# Designing a nanobody against a bacterial MmcQ/YjbR family protein

The target is a bacterial MmcQ/YjbR family DNA-binding protein.

Target sequence: MTPNDVRKLALSLPEAEEQAHFDKPSFRVRGKIFATLWEKEKRAVLKLSLEEQEAFVKLQPEVFAVTPWGHQGWTSVELARVDRALLGKLLVEAWRRIAPKRVVAAWDAAHPRAPAK

Starting nanobody, numbered sequentially rather than by an antibody scheme: QVQLQESGGGLVQAGGSLRLSCAASGSTSSILDMGWYRQAPGKQRELLASINFGDDTYYADSVKDRFTISRDNAKNTVYLQINSLKPEDTAVYYCNSDVLRRSGGVLEYWGQGTQVTVSS

Computed backbone of the complex, before any changes:
Amino acid sequence: MTPNDVRKLALSLPEAEEQAHFDKPSFRVRGKIFATLWEKEKRAVLKLSLEEQEAFVKLQPEVFAVTPWGHQGWTSVELARVDRALLGKLLVEAWRRIAPKRVVAAWDAAHPRAPAK
Amino acid sequence: QVQLQESGGGLVQAGGSLRLSCAASGSTSSILDMGWYRQAPGKQRELLASINFGDDTYYADSVKDRFTISRDNAKNTVYLQINSLKPEDTAVYYCNSDVLRRSGGVLEYWGQGTQVTVSS
């Protein structure tokens, strides 16, 4: 994925806004950040569940790396190598964790998940 | 590269307050967090507070009710407000930053430190 691909997807999510934070693009809902874009490093940093973080860092260590705030799930992702569909899903999940419950419920109603893969 | 410059230390009476500042320069878009440590003579350097790129904060239990970390959105500057100072708070206070590399690795940068001296 490119940095612009991430920006477009992040800003497609309800109430998502872009704001500069420590001189880098951040994507927020009502002031809470769900993802940041590290254009110089060609990485995105987003919040994974601790289970997701452990799994992906183990399975794809060349793509996923734990940050110093990894105990809260903050994980960096190498954009050139990550699977596009996977990053898209992880980005929605990061947004879901910080967006207001009403906003998430409305979005889920419009985007029903398959009960099985 | 990131450079960190602390300011705001000095001599203060017990019960007083100071505000420490740390200004970051250089590759500031690569900063993951900024924080404050202190080291008293003969003691190990201890982490006091940190604030990350997502405005999550950390406080050591020893200072949680007296110290507040904050940052200025318009500047790459973090502040440590230190209240109700005690003689045991006497130390050199250091700014620290973790910086992201392209590899996904992290580098640490340190300021030169600012002295805080609390007299009884």

All structures and binding effects here are computed, and confirming them would take experiments.

## L to G at position 32

What happens when the binder's L32, in CDR1, becomes G?

Result: A large predicted loss. L32 rests against the target's W38 and P68, whereas the mutant has no reliable docked position. Glycine probably leaves a hydrophobic gap and loosens the loop. The starting sequence remains the working design.

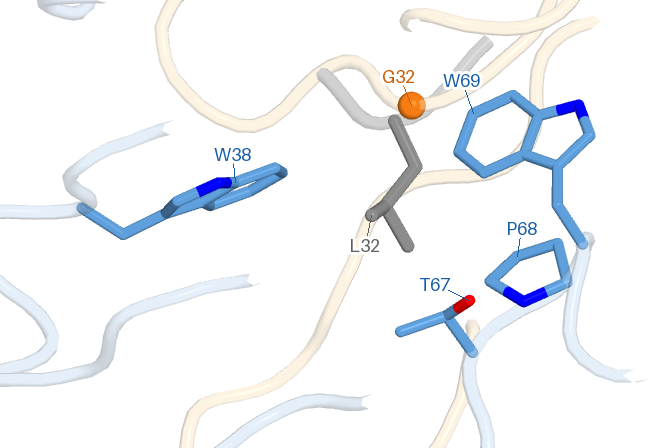
L to G at binder position 32 near target W38, T67, P68 and W69, with the old side chain gray, the new orange and target residues blue. In every panel, a dashed line is a polar contact in that particular model; the description keeps to bonds found in a majority of the models.

## D to E at position 33

How does the binder respond to E in place of D33, in CDR1?

Result: The mutant comes out far behind in the prediction. D33 lies against the target's W69 and hydrogen-bonds to it; with E, no convincing complex forms. The charge is unchanged, so the extra length may misplace the carboxylate. D stays.

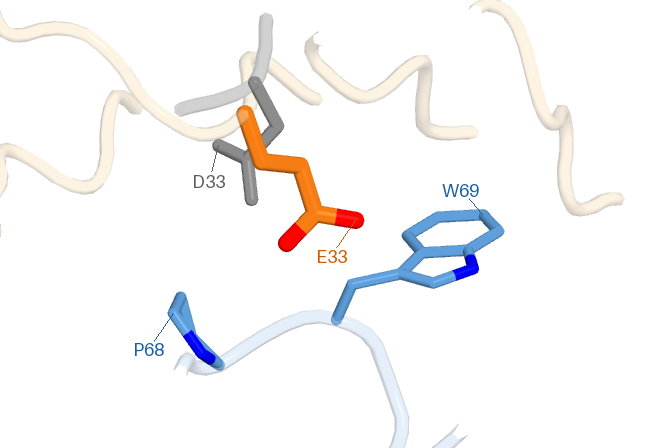
D to E at binder position 33, near target P68 and W69.

## R to F at position 102

What follows from exchanging R102, in CDR3, for F?

Result: The substitution is predicted to impair binding severely. R102 touches the target's E41 and hydrogen-bonds to the K40 backbone, while its own backbone bonds to the target's R43. The mutant's placement is uncertain, plausibly because phenylalanine offers neither a donor group nor a positive charge near E41. R stays.

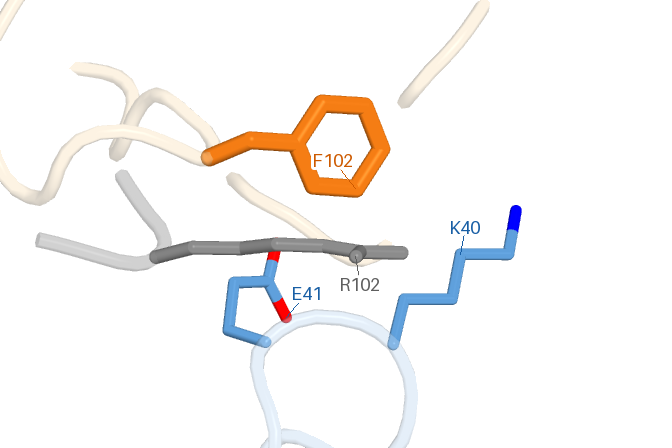
R to F at binder position 102, near target K40 and E41.

## T to S at position 57

What does changing T57, in CDR2, to S do?

Result: The predicted effect is strongly negative. T57 only grazes the target's W69, yet the mutant cannot be docked reliably. The contacts do not explain so large an effect. T is retained.

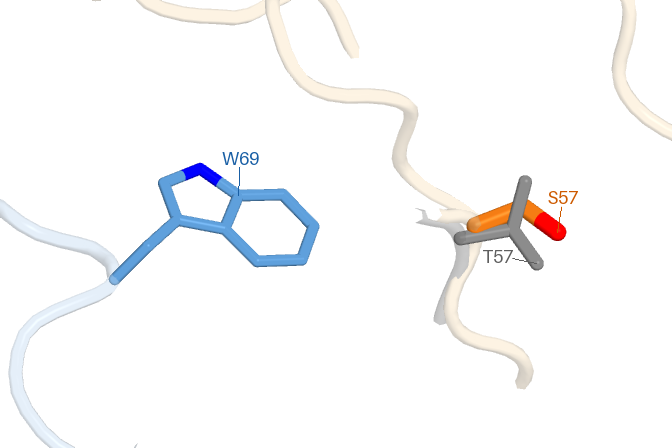
T to S at binder position 57, overlaid on the working design's pose near target W69.

## S to F at position 50

How does F fare in place of S50, in CDR2?

Result: It brings a large predicted loss. S50 already sits against the target's W69, and the mutant finds no dependable fit. A phenyl ring may simply need more room than is available. S is retained.

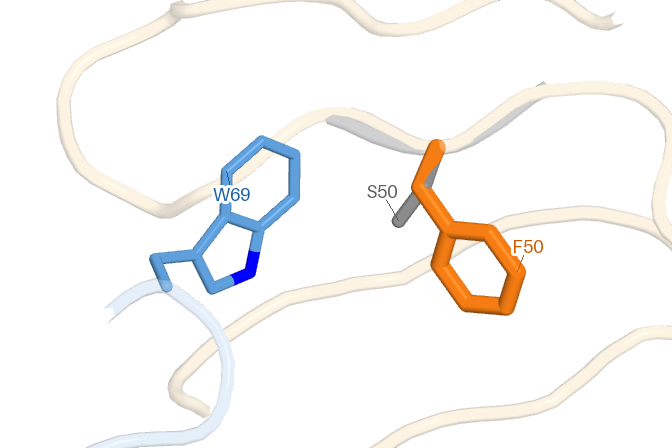
S to F at binder position 50, overlaid on the working design's pose near target W69.

## S to Y at position 29

What if S29, in CDR1, becomes Y?

Result: The mutant falls far behind in the prediction. S29 touches the target's D23, and its backbone hydrogen-bonds to the target's K24. Tyrosine leaves the complex poorly defined, perhaps because its bulk disturbs this close backbone approach. S stays.

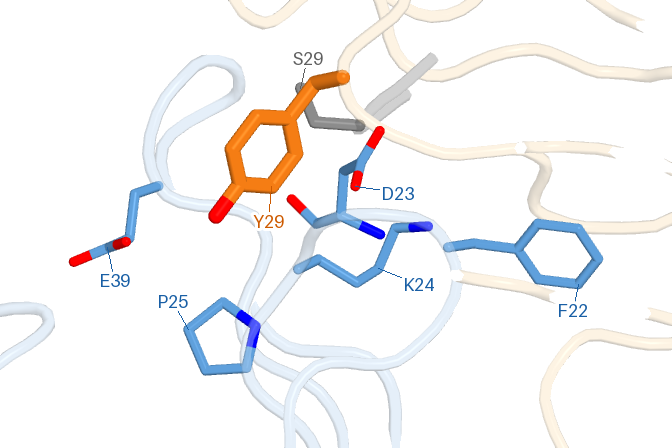
S to Y at binder position 29, overlaid on the working design's pose near target F22, D23 and K24.

## F to L at position 53

What is the effect of L instead of F53, in CDR2?

Result: This is predicted to impair binding greatly. F53 nestles among the target's T36, W38, V45 and W74, with a backbone hydrogen bond to H21. The mutant has no trustworthy binding position, suggesting that this pocket needs a broad, flat ring as well as hydrophobicity. F stays.

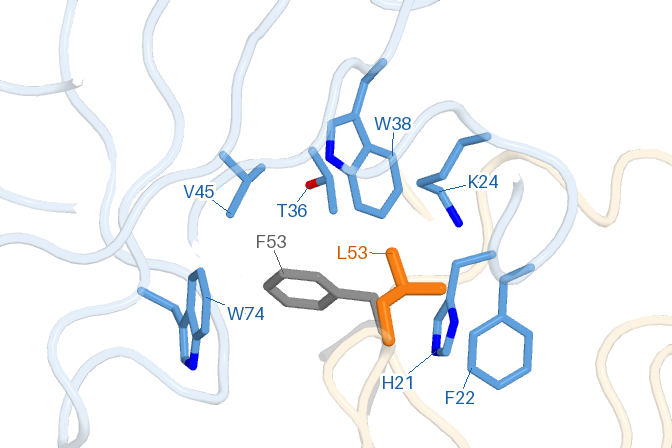
F to L at binder position 53, overlaid on the working design's pose near target T36, W38, V45 and W74.

## N to D at position 52

How does binding change when N52, in CDR2, becomes D?

Result: The predicted effect is sharply negative. N52 leans on the target's W69; with D, docking is unreliable. The two side chains are similar in shape, so the likely cost is a charge beside the indole or the loss of the amide donor. N is kept.

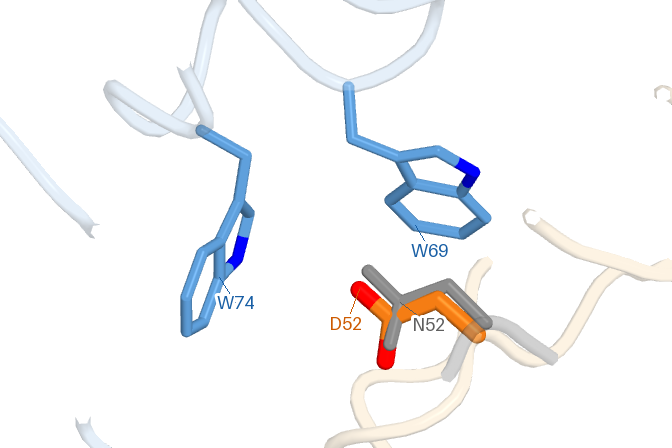
N to D at binder position 52, overlaid on the working design's pose near target W69 and W74.

## L to K at position 100

What comes of replacing L100, in CDR3, with K?

Result: A large predicted loss follows. L100 contacts the target's W38 and E41, and the mutant yields no credible complex. Lysine could in principle pair with E41, but nonpolar cover for W38 seems to matter more. L is kept.

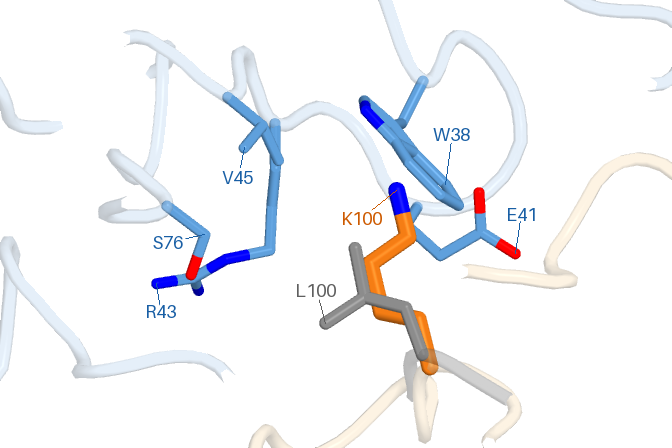
L to K at binder position 100, overlaid on the working design's pose near target W38 and E41.

## N to Y at position 52

What does Y do in place of the binder's N52?

Result: It comes out far behind in the prediction. The amide's contact with the target's W69 gives way to an uncertain arrangement. Tyrosine may be too bulky here, and since D also loses, both size and polarity appear to count. N stays.

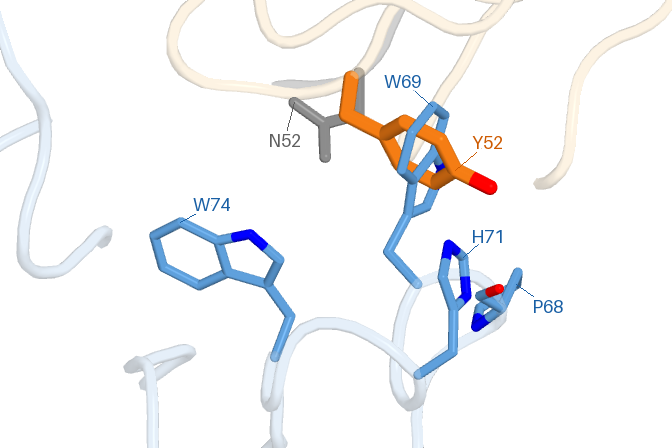
N to Y at binder position 52, overlaid on the working design's pose near target P68, W69 and W74.

## L to D at position 100

And what if the binder's L100 becomes D?

Result: The predicted effect is heavily negative. Leucine's contacts with the target's W38 and E41 have no reliable counterpart in the mutant. Aspartate may repel E41, but losses with both charges point to a need for a nonpolar side chain. L stays.

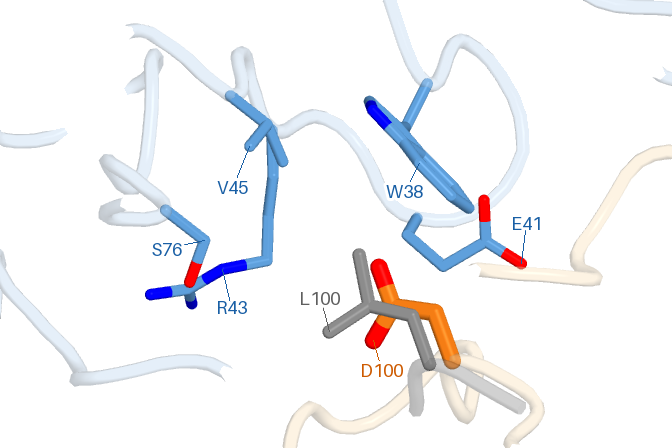
L to D at binder position 100, overlaid on the working design's pose near target W38 and E41.

## S to G at position 103

How does the binder fare with G for S103, in CDR3?

Result: The substitution is predicted to impair binding badly. S103 merely brushes the target's R43, so contacts cannot account for the mutant's uncertain docking. Added loop flexibility is one possibility. S is retained.

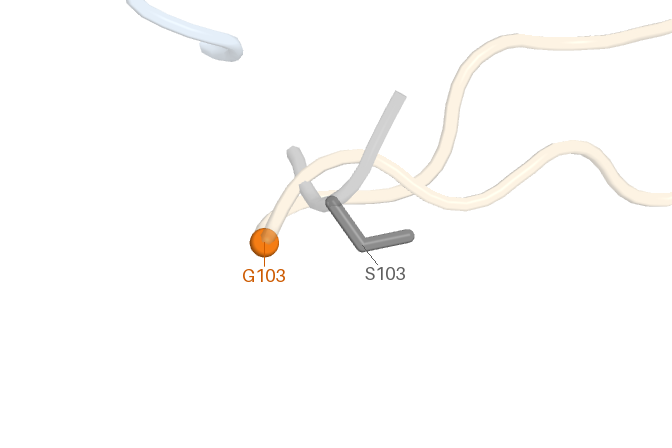
S to G at binder position 103, overlaid on the working design's pose, with no target residue close enough to draw.

## L to F at position 32

What happens with F in place of the binder's L32?

Result: A predicted gain. F32 keeps leucine's contacts with the target's W38 and P68 and adds V45, T67 and W69, probably filling this largely hydrophobic patch more completely. Elsewhere, binder R102 picks up target K42, while binder T28 and S29 lose target D23 and binder I31 loses target F22. This mutant becomes the working design.

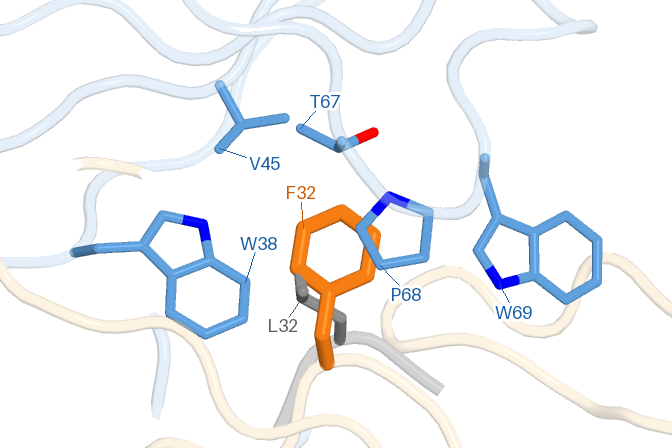
L to F at binder position 32, near target W38, V45, T67, P68 and W69.

## D to F at position 98

What does exchanging D98, in CDR3, for F do?

Result: The mutant comes out ahead in the prediction. Both residues lie against the target's P68, but an aromatic face likely suits the proline ring better than a carboxylate does. Binder R102 also makes a hydrogen bond to the target's K40 backbone and releases K42. F98 joins F32 in the working design.

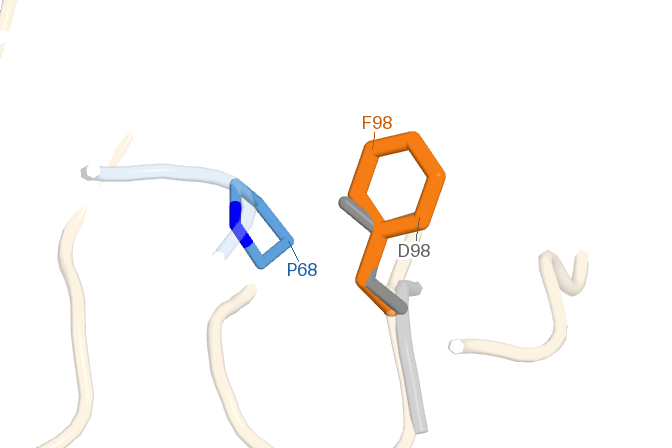
D to F at binder position 98, near target P68.

## F to S at position 32

What if the binder's F32 now becomes S?

Result: The predicted loss is large. F32 spans the target's W38, V45, T67, P68 and W69, whereas serine gives no dependable complex. Together with the glycine mutant, this suggests that the position needs hydrophobic bulk. F stays.

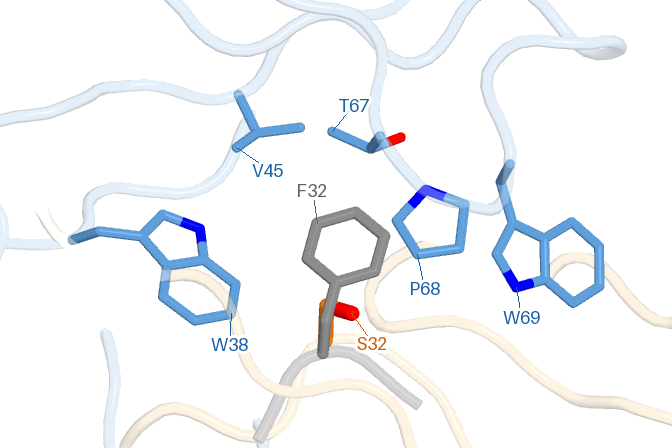
F to S at binder position 32, near target W38, V45, T67, P68 and W69.

## G to A at position 54

How does A compare with G54, in CDR2?

Result: It is predicted to improve binding. G54 hardly reaches the target's H21 and I33, while A54 settles against its W74, and binder R102 regains target K42. The methyl group probably adds nonpolar contact and may steady the loop. A54 enters the working design.

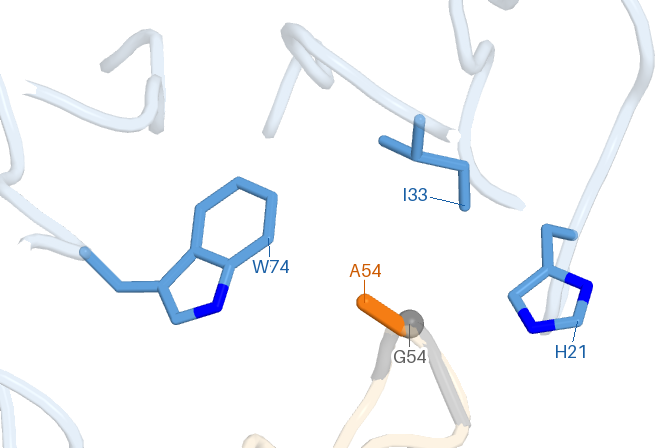
G to A at binder position 54, near target H21, I33 and W74.

## R to K at position 101

What follows when R101, in CDR3, becomes K?

Result: The predicted effect is essentially neutral. Either side chain only skims the target's E41 and R43, and the positive charge is preserved, which may be why little changes. The working design keeps R.

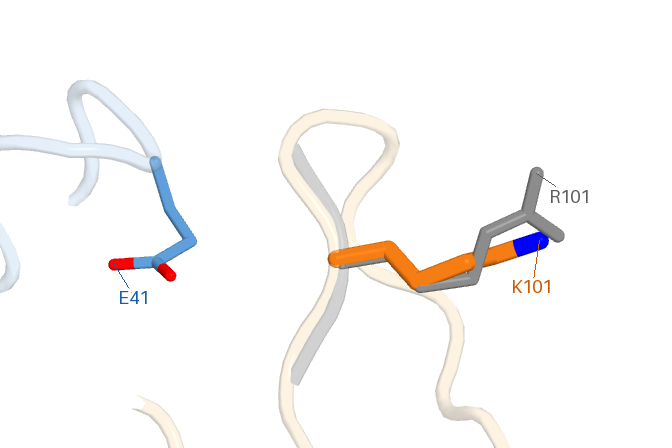
R to K at binder position 101, near target E41.

## N to W at position 52

What is the effect of W in place of the binder's N52?

Result: The mutant lands far behind in the prediction. N52 fits against the target's W69, but tryptophan leaves the binder without a clear placement. With D and Y also losing, this site seems to favor a compact, neutral side chain. N stays.

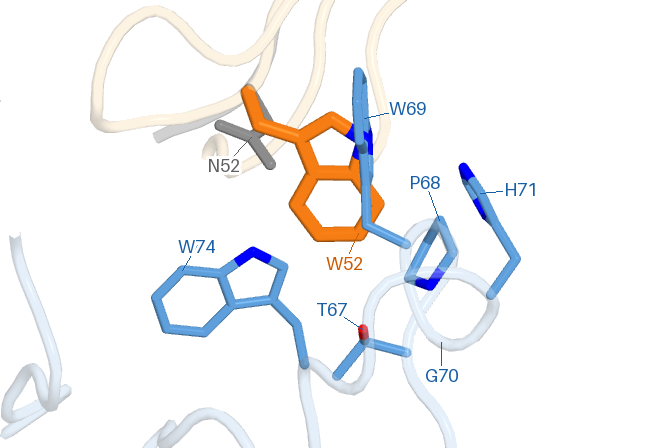
N to W at binder position 52, overlaid on the working design's pose near target P68, W69 and W74.

## The resulting design and the target's preferences

The best design carries L to F at position 32, G to A at position 54 and D to F at position 98. It comes out far ahead of the start in the prediction, with a confidently modelled interface.

Final sequence: QVQLQESGGGLVQAGGSLRLSCAASGSTSSIFDMGWYRQAPGKQRELLASINFADDTYYADSVKDRFTISRDNAKNTVYLQINSLKPEDTAVYYCNSFVLRRSGGVLEYWGQGTQVTVSS

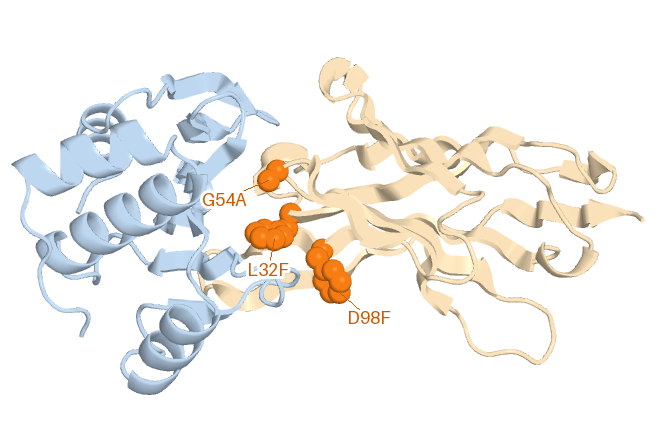
The whole final complex, with the target pale blue, the binder pale orange and side chains that differ from the start as orange spheres.

The predictions favor close nonpolar cover of the target's W38, V45, P68, W69 and W74. On the binder, that means aromatic rings at positions 32, 53 and 98, leucine at 100 and a methyl group at 54. Around this core they favor keeping binder D33 and N52 against target W69, and binder R102 beside target E41, K42 and R43. Hydrogen bonds from binder S29, S30, D55 and D56 to target K24, E41, H21 and W74, respectively, complete the modelled rim.

They disfavor smaller side chains at binder positions 32 and 53, large rings at 29, 50, 52 and 102, charge at 52 or 100, and a longer acid at 33. They also favor leaving binder T57 and S103 alone, despite their faint contacts, while position 101 accepts either R or K.